# Tuning a nanobody against a transglycosylase SLT domain-containing protein

The target was a transglycosylase SLT domain-containing protein from Gammaproteobacteria.

Target sequence: MKGVAFGISLSLIPLSSMAADCFDMAGRDYKIDPDLLRAISWQESRFKIDAIGRNPVTGYGSGLMQIDSQHFNELSRYGIKPDHLLSDACLNIYTGAYYLAQA

Starting nanobody, numbered sequentially along the chain: QVQLQESGGGLVQPGGSLRLSCAASGSLFRIYRMGWYRQAPGKQREQVATITIFGETEYADSVKGRFTISRDNAKNTVYLQMNSLKPEDTAVYYCNAEGPEYRPDTDDSWGQGTQVTVSS

Co-folded model of the target and the binder:
């Protein structure tokens, strides 16, 4: 028989499956096209979870969505530390969508 | 491994109020979205209210103005204040959490449920 193509596709992109879940969850909650969130993450960090980007005016960007360090005081009130943004892909994506929705 | 525990259900007369609580064990602040869902006998489970880690809320049209979801990150707890209760609010109410430790594809993202019965 055949019809295992679905399972094969899923196994070929296991990391993509986790990232897809996070982009889809954030996009659903903030009403942003998840493909736009993916494009931003690619442009900002090339999908590197621990990327650091310099910003001489505002400080630096952290992680997949390059969360700007100017937001860290607000995020601390929610219990989010800067290290979380470099180690937790879903948190980073969700936080990026939050700030994008405000703009 | 984390668990969700609902409480606060019970029998109440129409027009009454109840406050549901959902306590999460495990990681504080790793629950990006929490929600209350309900299922009446013979019906599909439906979303009632959700709240994000940043305090942003959404409500089903049938409960807007009567129900309020809130979140206390220090206590790792989400609440549903239910006012002006109606017989059609009778259901089992389930807490749901989503985040790295509460994956949408596992039973661990759901509590066991608490019964709310609105009847005279």

All structures and changes in binding described here were predicted, not measured.

Trial 1 made the substitutions Y32F, F54W and R103L, in binding loops CDR1, CDR2 and CDR3 respectively, and came out far behind the starting design in the prediction. No reliable bound structure emerged. The binder's Phe54 had nestled among target Leu75, Tyr78, Ile80, Tyr94, Thr95 and Tyr98, a largely hydrophobic pocket where tryptophan may have been too bulky.

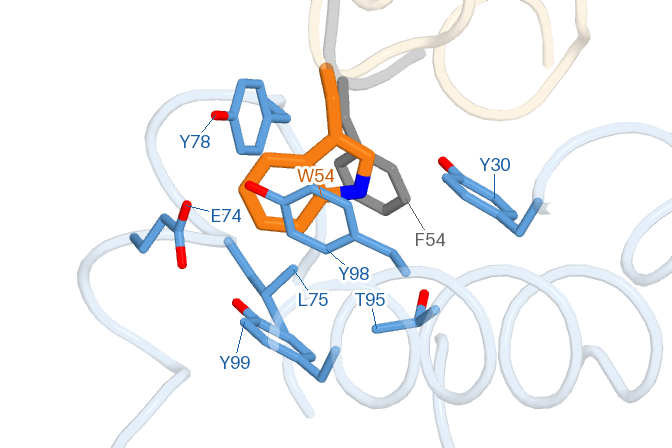
F54W overlaid on the earlier pose, with the old side chain gray, the new one orange and target residues, including Leu75, Tyr78 and Tyr98, blue. The close-ups each come from a single predicted structure, whose polar contacts are dashed; only those that persist from model to model count as bonds in the text.

Trial 2 combined R33I, T52L and P104G, again one per loop. It fell far behind the incumbent, the best design so far, and could not be placed confidently. Isoleucine could not replace binder Arg33's salt bridge to target Asp29, a plausible cost, though the other substitutions may have contributed.

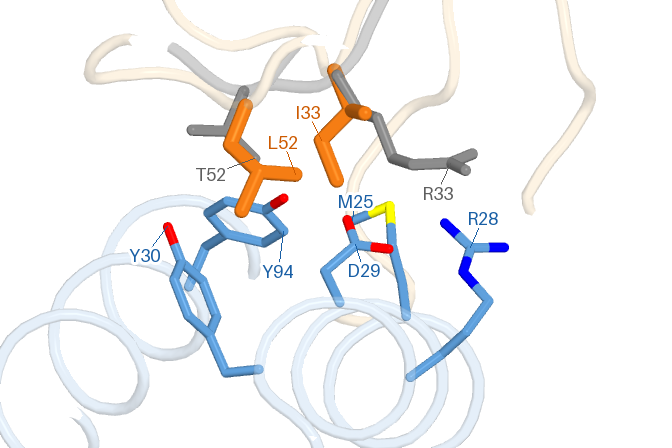
R33I and T52L overlaid on the earlier pose, near target Asp29, Tyr30 and Tyr94.

Trial 3, with I53L and E56D in CDR2 and Y102D in CDR3, came out ahead. The shorter Asp56 kept the hydrogen bond to target Tyr30 but lost contact with Tyr98, while Leu53 additionally brushed target Leu91 and Tyr94. New hydrogen bonds joined binder Thr52 to target Tyr30 and the backbone of binder Tyr32 to target Tyr94. These perhaps outweighed placing Asp102 against the target's like-charged Asp21. All three substitutions were kept.

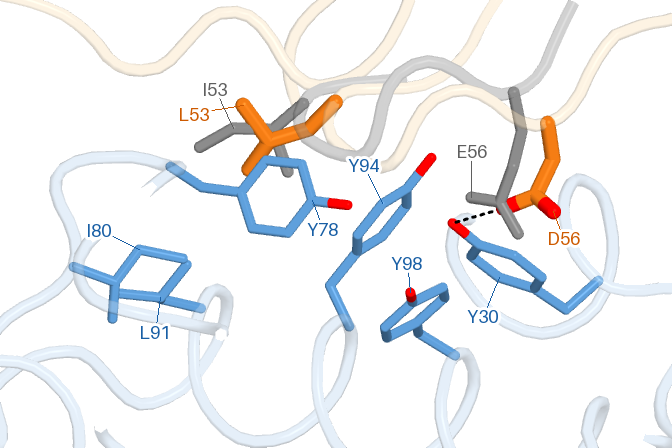
E56D and I53L beside target Tyr30, Leu91 and Tyr94.

Trial 4 introduced Y32F, E58D in CDR2 and D107Y in CDR3, and the prediction put it ahead. Phe32 lost tyrosine's hydrogen bond to the target's Leu91 backbone but still lay against Met25, Cys90, Leu91 and Tyr94, a patch suited to a nonpolar ring. Binder Glu98 gained contact with target Met25. However, Asp58 gave up a salt bridge to target Lys31 and Tyr107 made no lasting contact, so the gain had no clear explanation. This variant became the incumbent.

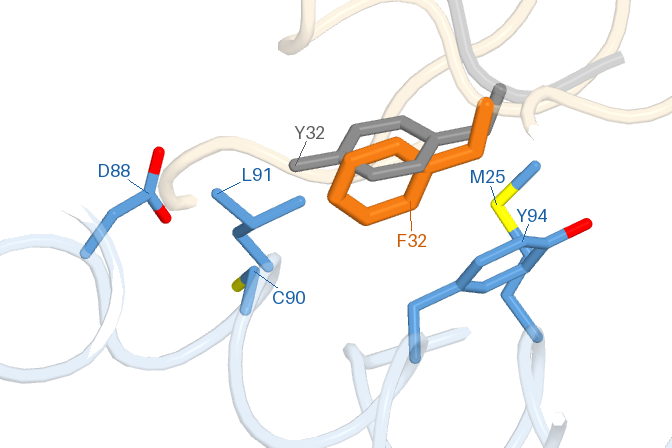
Y32F among target Met25, Cys90, Leu91 and Tyr94.

Trial 5 carried F29I in CDR1, F54M, and E98P in CDR3. It finished far behind, without a dependable pose. The binder lost the Phe29 ring that had rested on target Ile80, His84 and Leu91, its pocket-filling Phe54 ring, and the Glu98 charge that had paired with target Arg28. Any of these could have mattered.

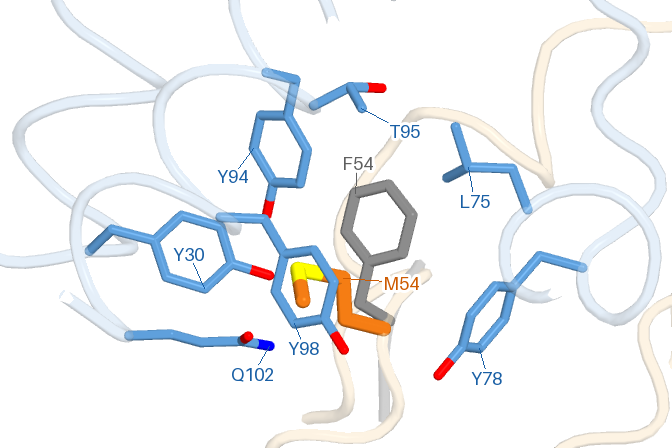
F54M overlaid on the earlier pose, among target Leu75, Tyr78 and Tyr98.

In trial 6, F32Y and the CDR3 substitutions P100M and E101Y left the design far behind. The binder shifted, and Tyr32 retained only target Met25. Met100 lost proline's contacts with target Cys22 and Met25, while Tyr101 reached target Thr95 and Tyr98. Since tyrosine had fitted position 32 earlier, the CDR3 changes may have driven the movement.

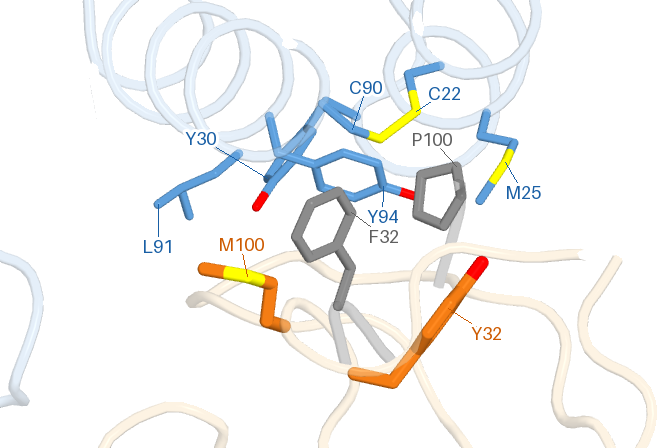
F32Y and P100M with target Cys22, Met25 and Tyr94.

Trial 7 tested F32V, L53M and F54Q, which landed far behind in the prediction. No convincing complex formed. Valine offered less surface to the target's Met25 patch, and polar glutamine was probably a poor match for the hydrophobic pocket. Binder Leu53's contact with target Tyr94 may also have suffered.

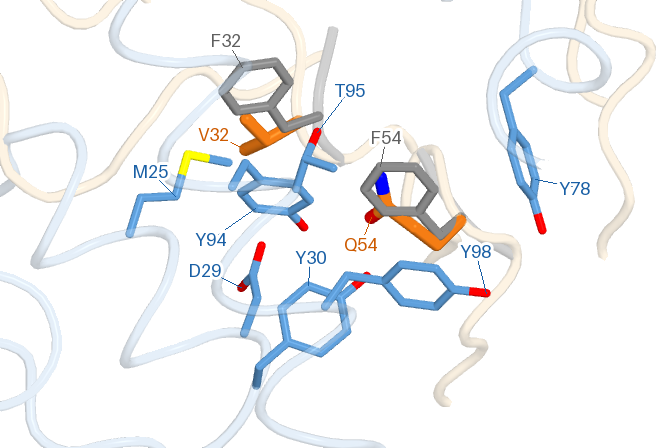
F54Q and F32V overlaid on the earlier pose, near target Met25, Tyr78 and Tyr94.

Trial 8 brought D56T, E101D and P104S, and came out about level with the incumbent, which stayed. Thr56 still touched target Tyr30 but without aspartate's hydrogen bond. In the shifted pose, binder Thr52 and Thr106 settled against target Tyr30 and Met25 respectively, possibly offsetting that loss and others.

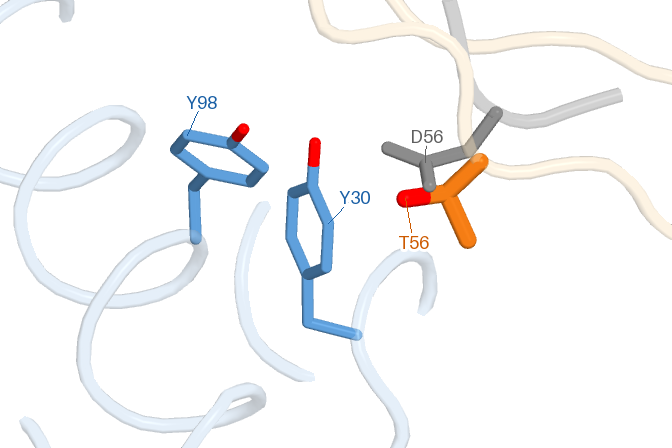
D56T beside target Tyr30 and Tyr98.

With R33P, T52L and P104G, trial 9 came out far behind. Its placement was uncertain, but the new side chains could supply neither binder Arg33's salt bridge to target Asp29 nor binder Thr52's hydrogen bond to target Tyr30. Proline may also have strained CDR1.

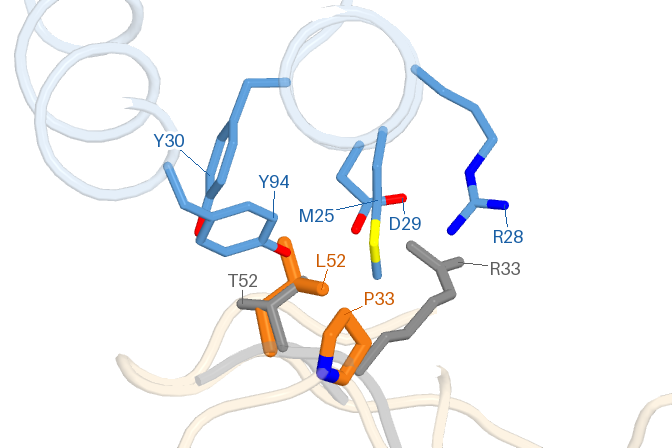
R33P and T52L overlaid on the earlier pose, near target Arg28, Asp29 and Tyr30.

Trial 10 made F32G, P100T and R103G, and ended behind. Lacking a side chain, Gly32 only grazed the target, probably leaving the ring's hydrophobic patch poorly covered. The binder moved, and Thr100 met target Cys90 instead of proline's partners, Cys22 and Met25. Binder position 103 made no stable contact either way.

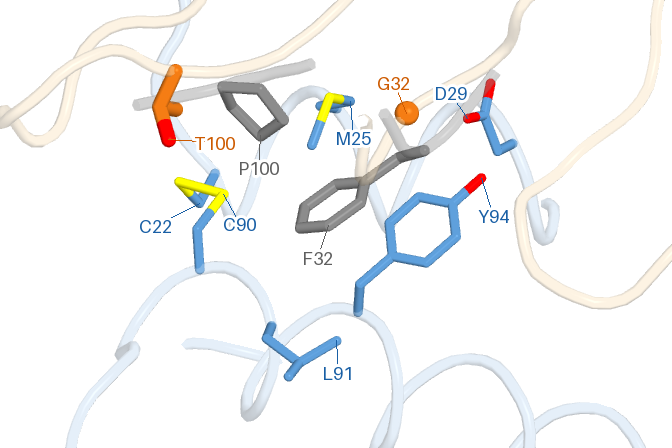
F32G and P100T with target Cys22, Met25 and Cys90.

Trial 11 grouped F32M, F54L and P100M, and the prediction placed it far behind. As the pose changed, Met32 kept most of the ring's partners but lost the backbone hydrogen bond to target Tyr94. Leu54 reached only Tyr78 and Tyr98 of the target's pocket, and Met100 had no steady partner. Hydrophobicity alone was apparently insufficient without the matching shape.

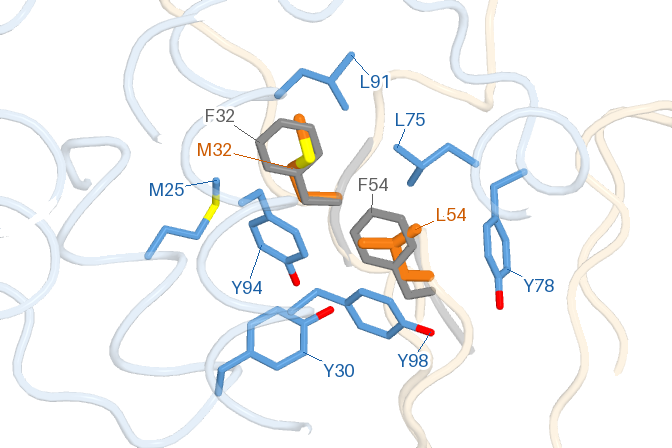
F54L and F32M among target Met25, Tyr78, Tyr94 and Tyr98.

F54Y, E98Q and P104G made up trial 12, which trailed far behind and gave no trustworthy pose. Tyrosine's added hydroxyl may have been hard to bury in the pocket, and neutral Gln98 could not form glutamate's salt bridge with target Arg28. The effects could not be separated.

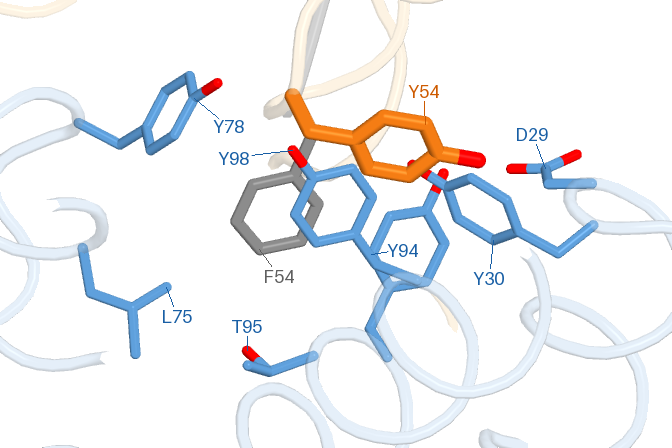
F54Y overlaid on the earlier pose, among target Leu75, Tyr78 and Thr95.

Trial 13 changed CDR1 with F29L, F32N and R33I, and came out far behind. With no reliable structure, the likely explanation was the combined removal of two aromatic rings from the surface around target Leu91 and of the positive charge facing target Asp29.

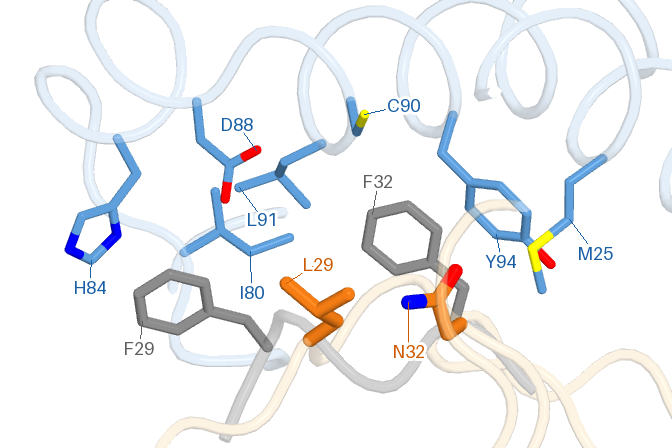
F29L and F32N overlaid on the earlier pose, near target Ile80, His84 and Leu91.

Trial 14 used R33Y, T52L and P100I. It finished far behind in the prediction. Tyr33 merely skimmed target Arg28 and Asp29, Leu52 touched target Asp29 and Tyr30 without threonine's hydrogen bond, and Ile100 lost proline's contacts. The binder shifted, suggesting that extra bulk was a poor replacement for the polar pairings.

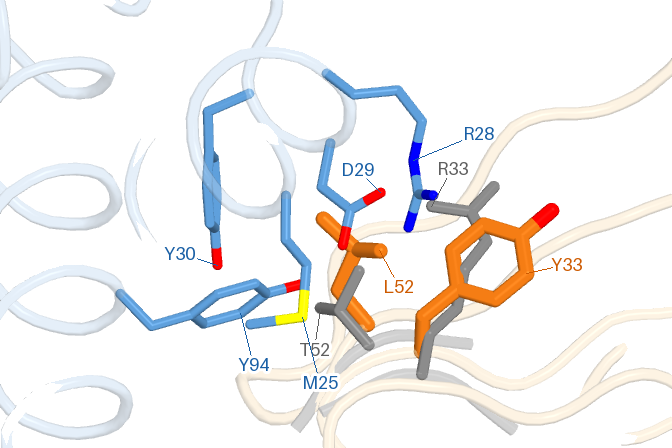
T52L and R33Y beside target Arg28, Asp29 and Tyr30.

In trial 15, F29N and R30S in CDR1, together with T52A, put the design far behind. Polar Asn29 lost the ring's packing, and Ser30 made a hydrogen bond to target Asp88 where arginine had made a salt bridge. Target Tyr30 lost its hydrogen bonds to binder positions 52 and 56. These losses probably added up.

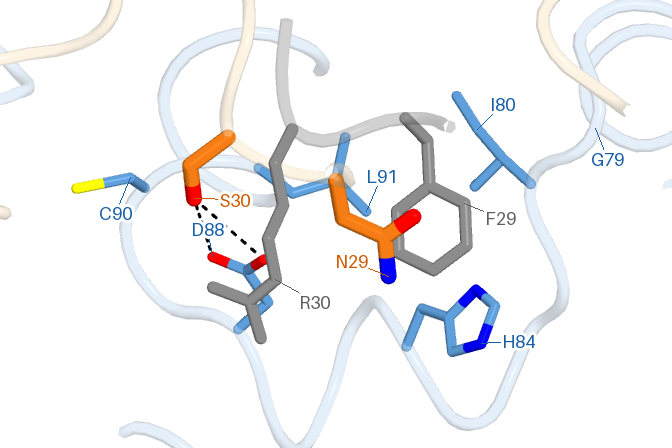
F29N and R30S with target Ile80, His84, Asp88 and Leu91.

Trial 16 combined F32V, P100L and P104M, and came out behind. In a shifted pose, Leu100 added target Cys90 to proline's contacts. Met104, at a previously unengaged position, lay against target Cys22, Phe23 and Ile93 and made a backbone hydrogen bond to Cys22. Val32, however, no longer reached target Cys90 or Leu91, and the CDR3 gains apparently did not compensate.

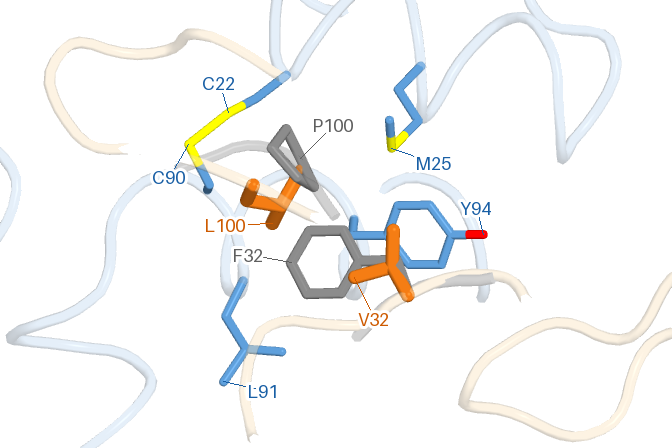
F32V and P100L among target Cys22, Met25, Cys90 and Tyr94.

The best design overall was that of trial 4, carrying Y32F, I53L, E56D, E58D, Y102D and D107Y. It came out far ahead of the start in the prediction, with moderate confidence in its modelled interface.

Final sequence: QVQLQESGGGLVQPGGSLRLSCAASGSLFRIFRMGWYRQAPGKQREQVATITLFGDTDYADSVKGRFTISRDNAKNTVYLQMNSLKPEDTAVYYCNAEGPEDRPDTYDSWGQGTQVTVSS

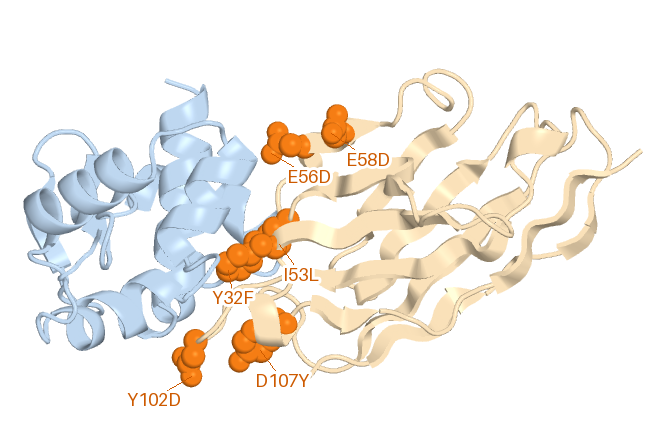
The final complex, with the target pale blue, the binder pale orange and side chains that differ from the start as orange spheres.

Against this target, the predictions favored phenylalanines on hydrophobic, largely helical surfaces: binder Phe54 in the pocket around target Tyr78 and Tyr98, Phe32 on the target's Met25 and Tyr94 patch, and Phe29 against target Ile80, His84 and Leu91. Around these they favored complementary charges, with binder Arg30, Arg33 and Glu98 facing target Asp88, Asp29 and Arg28 respectively. Small polar residues at binder positions 52 and 56 suited target Tyr30, and binder Pro100 suited target Cys22 and Met25.

The predictions disfavored variants that shrank those rings, enlarged Phe54 or made it polar, removed those charges, or put leucine or alanine at position 52. The salt bridge to target Lys31 appeared dispensable, and extra CDR3 contacts did not guarantee a predicted gain. Because substitutions always came in threes, each preference for a single position remained an inference.